Engineer: A tryptophan sits on a helix of this target, with lysines and acidic residues nearby. The protein is a Rap1a immunity protein domain-containing protein from a Gammaproteobacteria bacterium.

Target sequence: MTSNYIHKQLIRHTLLSLWFLFVMANSANAADMAGRYLVSGVGKDSCRSFVDADGVGKSYYRTWLSGYITSHNYNSEETYSVVNKKTVDELEAWLRGYCFSNTTHTYEQAVKNLMRKLEYFKKKNFYDK

Starting binder: MKEEEAKEFIKDVIEELQELVDNKDEIDVEKIKKKLKKFKKEHKKKIKDLPPKEKKKLEEYAKYLVEGVLMNIEDPDDYENLKPDLKGFKKYLS

Predicted structure:
């Protein structure tokens, strides 16, 4: 009788724990439920538009990039600076290479791929070299 | 024209770089770096006397080409980008 009571309590505890894990697993979403998100500003422009931009137009892409990097640093674990010691000119050089090969992609897609590349070289903490 | 001569020089250098990166398993990073350094020096001489607008345009193009290649050779995982990127740079030049 006491052994059956202990088994029933263990089963209830196990079921509650499994239910909790199931709920936690289903609550972790980025973007909307279908994984969609709206890209704002020049980030939705084509790679073609980016590579063809002149002096004033280039500053819009640089400003957008700077904002994207800031948001990435804030929202990424153990990330003080994803760009670390790289200059904006180096970042733009890489983005232009990507965009020459992917002219119908968006600027945001290019920048997102740049973030993945930079992850290996990032500065995790303020005091790091 | 001197502008077209400068563009042909860039195209020739891109073709030489394409040969150096043709097999991503045999990429010699130091040879590529040496080539890029020589290119920068010679390109500066070739554009020296161009009108300011044309000189700035070709100087900026060469800067992006050099820095783009350097960004991709620092990590072996990025070597696969070198071949398509150089093709794109060459196409955009013309």

How do they meet?

Analyst: The structures and binding outcomes here are all computed, not measured. The binder's third and fourth helices lie across a mostly helical site. That tryptophan is target W94, and binder M71 rests against it.

Engineer: The first mutant combines E67→Y, D85→F and Y92→R. Binder E67 touches target D89, and D85 touches target G97. Y92 lies against target V51 and F100, hydrogen-bonding to D52 and the V51 backbone.

Analyst: The calculation strongly disfavors it and finds no reliable pose. Added bulk or the lost ring at 92 could be responsible.

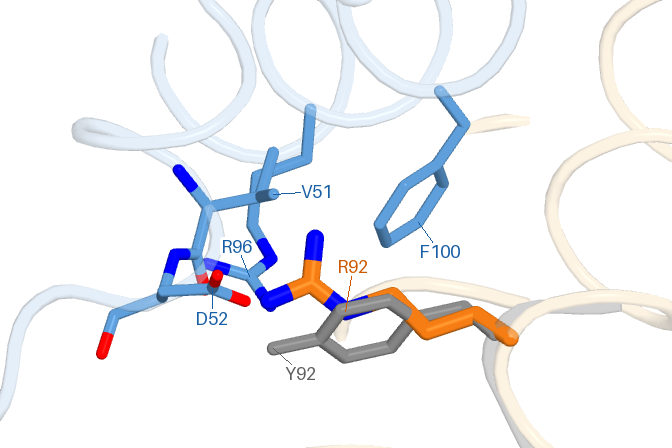
Y92→R overlaid on the earlier pose near target V51, D52 and F100, with the old side chain gray, the new orange and target residues blue. Dashes in these pictures mark polar contacts in a single prediction; the text counts only contacts that most of the models share.

Engineer: What about E60→A, Y64→F, E67→D and F89→P? E60 forms a salt bridge with target K58. Y64 hydrogen-bonds to target K58 and E92 and lies along E92, A93 and R96. E67 meets target D89, and F89 meets target F100.

Analyst: Binding is far less likely, by the model, with no dependable placement. Proline may disrupt the fourth helix, but polar contacts are removed too.

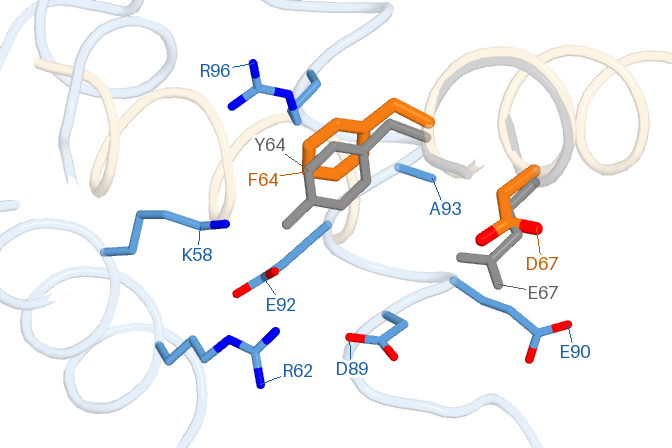
Y64→F and E67→D overlaid on the earlier pose near target K58, D89 and E92.

Engineer: And D85→N alone, where the fourth helix meets target G97?

Analyst: The calculation favors it, making it the current lead. Asparagine keeps that contact and adds hydrogen bonds to target S101, plausibly because its amide can donate as well as accept. Binder D75 also gains a salt bridge to target K117, and D78 a hydrogen bond to W94, while N72 loses its own.

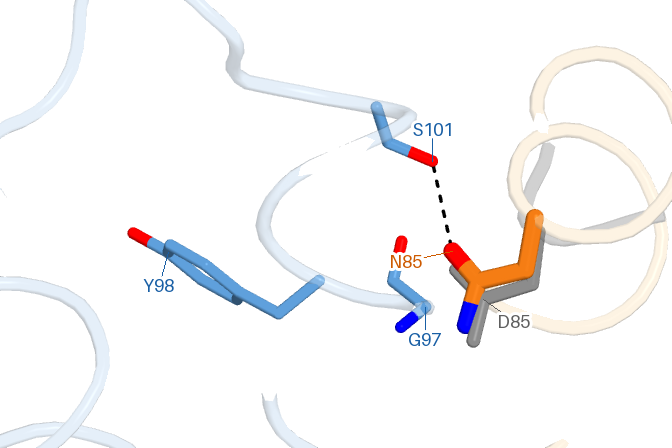
D85→N with target G97, Y98 and S101.

Engineer: Take E60→R, E67→D and Y92→L. E60 pairs with target K58, E67 now only grazes the target, and Y92 covers target V51 and F100.

Analyst: This mutant is much less likely to bind, by the model. Arginine loses the salt bridge, D67 sits against the like-charged target E90, and leucine keeps only F100. Each could contribute.

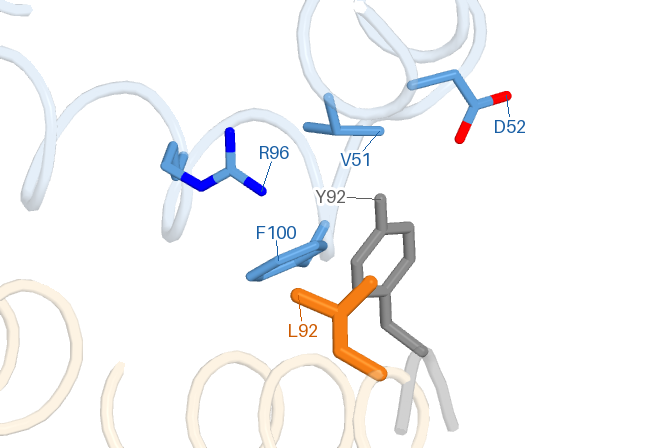
Y92→L with target V51, D52 and F100.

Engineer: Next come E60→T, Y64→F and N72→A. E60 and Y64 bond to target K58 and E92 respectively, while N72 brushes target W94.

Analyst: They are heavily disfavored by the calculation. Phenylalanine preserves the packing but lacks the hydrogen-bonding hydroxyl, threonine makes no lasting contact, and alanine only skims target K117. The two lost polar links are likely causes.

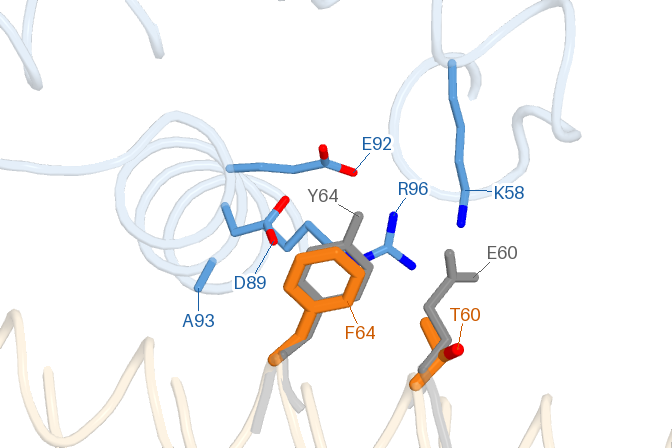
Y64→F and E60→T with target K58, E92 and R96.

Engineer: Does F89→M matter, given that the ring leans on target F100?

Analyst: By the model, binding is about as likely, and the current lead stays. Methionine also rests on F100, suggesting that a flexible hydrophobic chain can substitute.

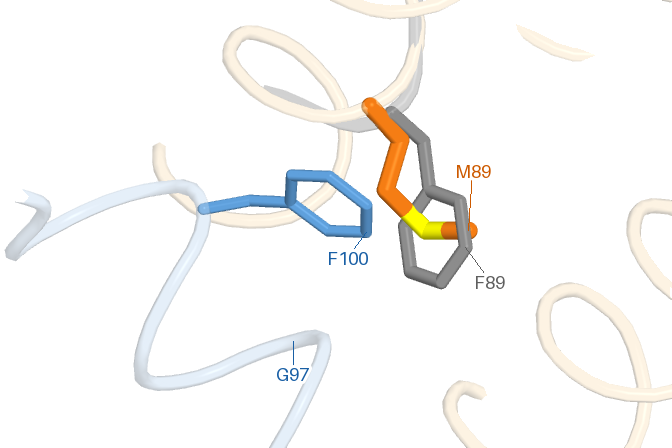
F89→M with target G97 and F100.

Engineer: Consider E74→I, N85→S and F89→D. The original residues pair with target K86, bond to S101 and touch F100, respectively.

Analyst: The calculation disfavors this sharply, and the pose is uncertain. Losing a salt bridge and putting charge beside an aromatic ring are both plausible costs.

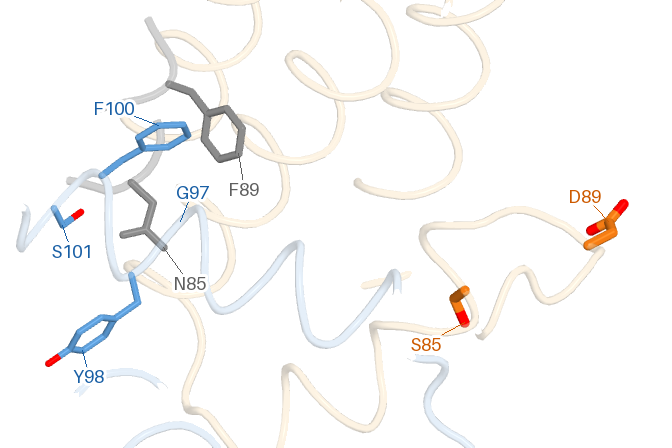
N85→S and F89→D overlaid on the earlier pose near target G97, F100 and S101.

Engineer: What of E74→D alone, at the third helix's salt bridge to target K86?

Analyst: Predicted binding becomes far less likely. Aspartate has the same charge but is one carbon shorter, and apparently cannot reach the lysine. Binder K63 and Y64 also lose their links to target D89 and E92, though E67 gains one to R96.

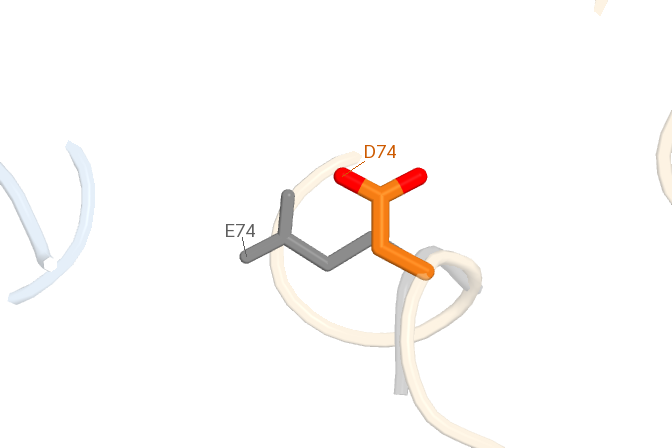
E74→D with the old binder overlaid on the new pose and no target residue near enough to draw.

Engineer: Then D78→Y, in the fourth helix? The aspartate hydrogen-bonds to target W94 and pairs with K117.

Analyst: It is strongly disfavored by the calculation, with no trustworthy pose. A large neutral ring cannot form that salt bridge and may not fit.

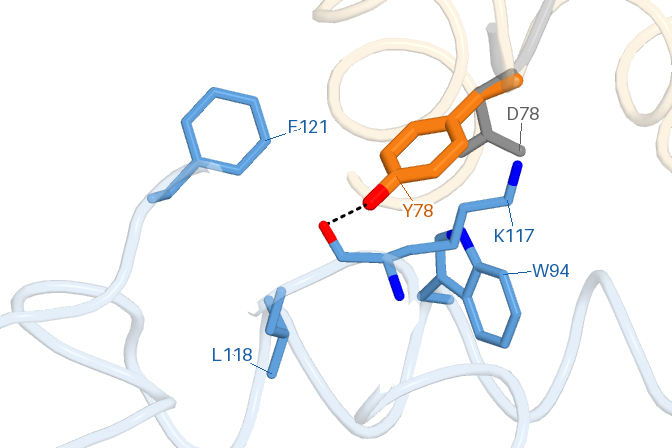
D78→Y with target W94, K117 and F121.

Engineer: How does G88→M fare? That glycine, on the same helix, hardly reaches target F100.

Analyst: The model makes binding much less likely and cannot place the binder convincingly. Perhaps the helix sits too close to the target there to admit a long side chain.

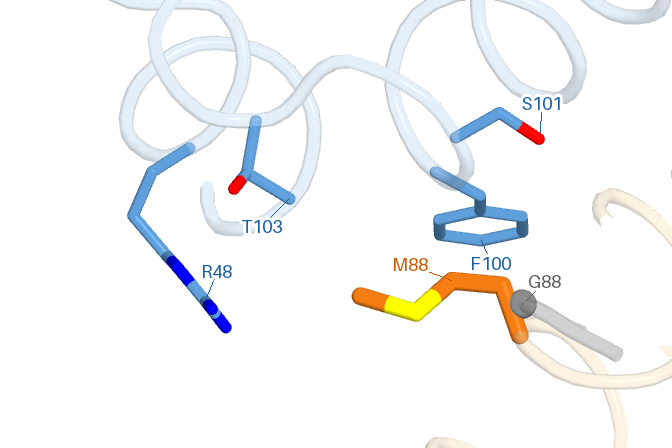
G88→M with target R48, F100 and S101.

Engineer: Now D12→N, E67→L and Y92→W. D12 is off the interface, E67 skims target D89, E90 and A93, and Y92 touches target V51 and F100.

Analyst: This mutant is more likely to bind, by the model, and becomes the current lead. Leucine settles against D89 and E90 without bringing negative charge. Tryptophan spreads across target R48, V51, D52 and F100, and N12 makes no contact. Less repulsion and broader packing may both help.

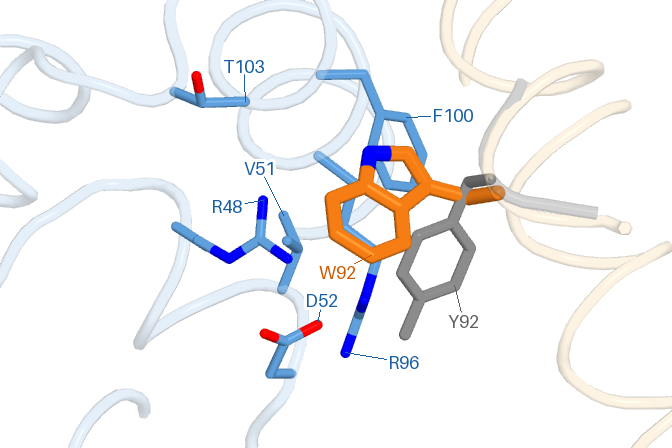
Y92→W with target R48, V51, D52 and F100.

Engineer: And F89→Y, at the contact with target F100?

Analyst: The calculation is essentially neutral, so phenylalanine stays. Tyrosine makes the same contact, and its hydroxyl seems to add nothing.

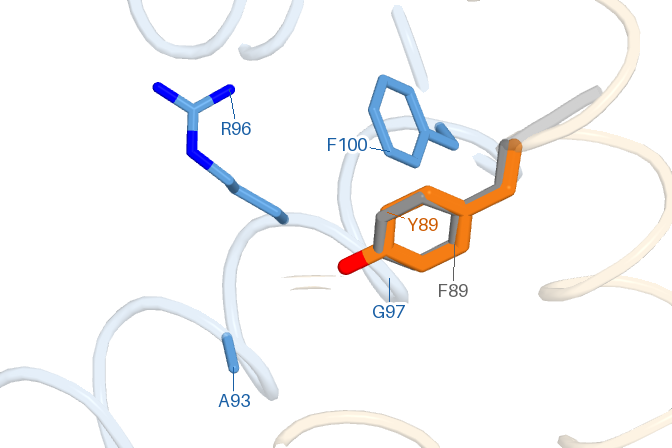
F89→Y with target R96, G97 and F100.

Engineer: What happens with M71→S? Methionine lies against target K86, E90 and W94, with a backbone hydrogen bond involving K117.

Analyst: Binding is far less likely, by the model. Serine retains only W94, and binder W92 loses target R48 and V51. The long nonpolar chain probably fills space that serine leaves empty.

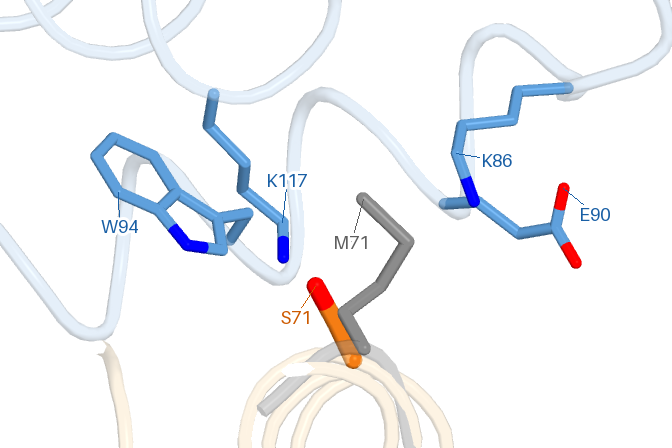
M71→S with target K86, E90, W94 and K117.

Engineer: Another mutant has E60→F, Y64→F, E74→W and P84→L. The original residues bond to target K58, to E92, to K86 and K117, and through the backbone to S101, respectively.

Analyst: The calculation heavily disfavors it, leaving the pose unresolved. Three polar side chains turn hydrophobic together, which probably costs their bonds, though none can be singled out.

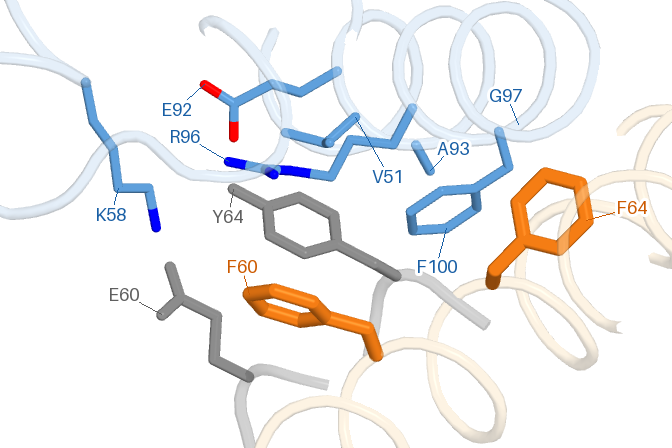
Y64→F and E60→F with target K58, E92 and R96.

Engineer: Suppose L67→E, I73→L and W92→Y. L67 rests on target D89 and E90, I73 has no stable target contact, and W92 spans target R48, V51, D52 and F100.

Analyst: That is less likely to bind, by the model. Glutamate again only grazes the acidic patch, tyrosine covers just V51 and F100, and L73 makes no contact. This supports leucine and tryptophan as a pair, without separating their effects.

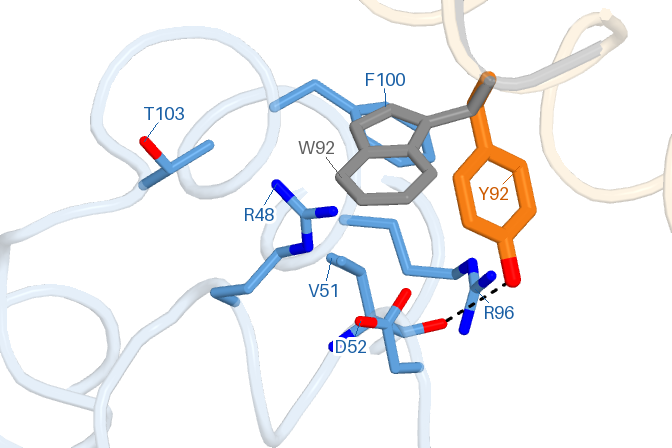
W92→Y with target R48, V51, D52 and F100.

Engineer: What about K2→T, Q18→I, K24→S and K87→E? None of these binder residues steadily touches the target.

Analyst: The set is favored by the calculation and becomes the current lead. The new residues make no steady contact either. Binder W92 trades packing on target R48 and D52 for a hydrogen bond to D52, but the contacts do not explain the gain.

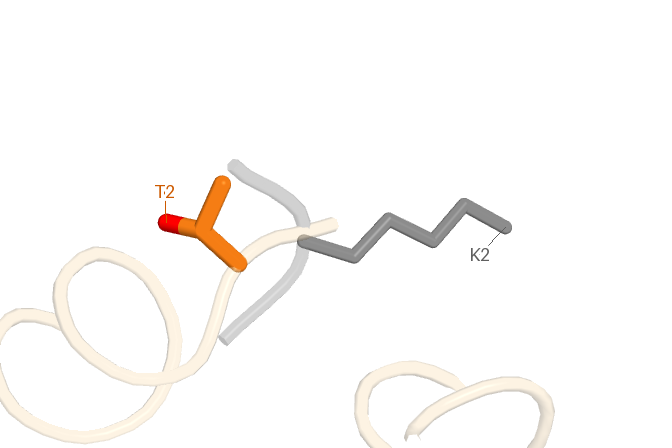
K2→T, with no target residue near enough to draw.

Engineer: And N72→D, D78→I and F89→I? N72 brushes target W94, D78 holds W94 and K117, and F89 meets target F100.

Analyst: By the model, binding is much less likely. D72 hydrogen-bonds to W94, but I78 loses both partners and I89 scarcely reaches F100. The new bond apparently cannot offset those losses.

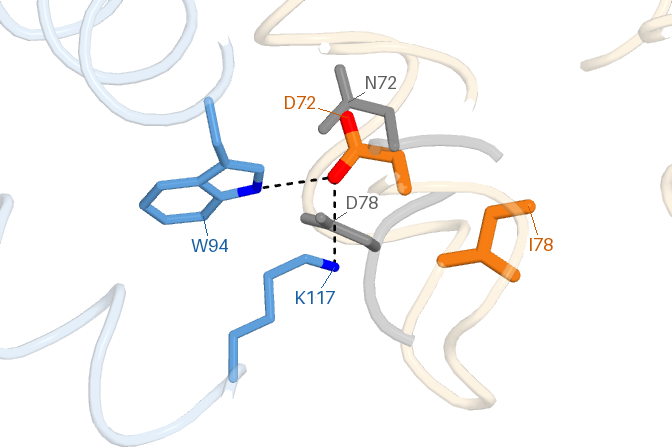
D78→I and N72→D with target W94 and K117.

Engineer: Which design comes out best?

Analyst: The current lead, carrying K2→T, D12→N, Q18→I, K24→S, E67→L, D85→N, K87→E and Y92→W. By the model, it is far more likely to bind than the start, and its interface is confidently predicted.

Final binder: MTEEEAKEFIKNVIEELIELVDNSDEIDVEKIKKKLKKFKKEHKKKIKDLPPKEKKKLEEYAKYLVLGVLMNIEDPDDYENLKPNLEGFKKWLS

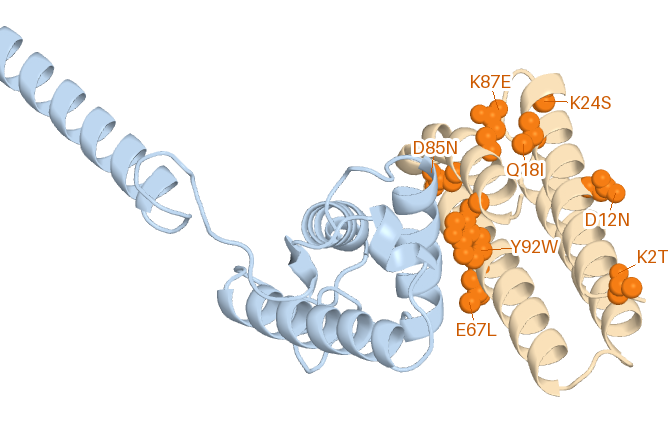
The final complex, with the target pale blue, the binder pale orange and side chains that differ from the start as orange spheres.

Engineer: So what does this target want from a binder?

Analyst: The predictions favor acids facing its lysines: binder E74 with the reach for target K86, and D78 between K117 and W94. They favor a long nonpolar M71 against target W94 and an amide at binder 85 for target S101. Leucine at 67 beside the acidic patch and tryptophan at 92 over target V51 and F100 are favored together. Binder 89 accepts phenylalanine, tyrosine or methionine.

Binder E60 and Y64 seem worth keeping for target K58 and E92, although neither is changed alone, and binder K63 pairs with target D89. The predictions argue against shortening binder 71 or 74, replacing the acid at 78 with a bulky neutral residue, or putting a long side chain at 88.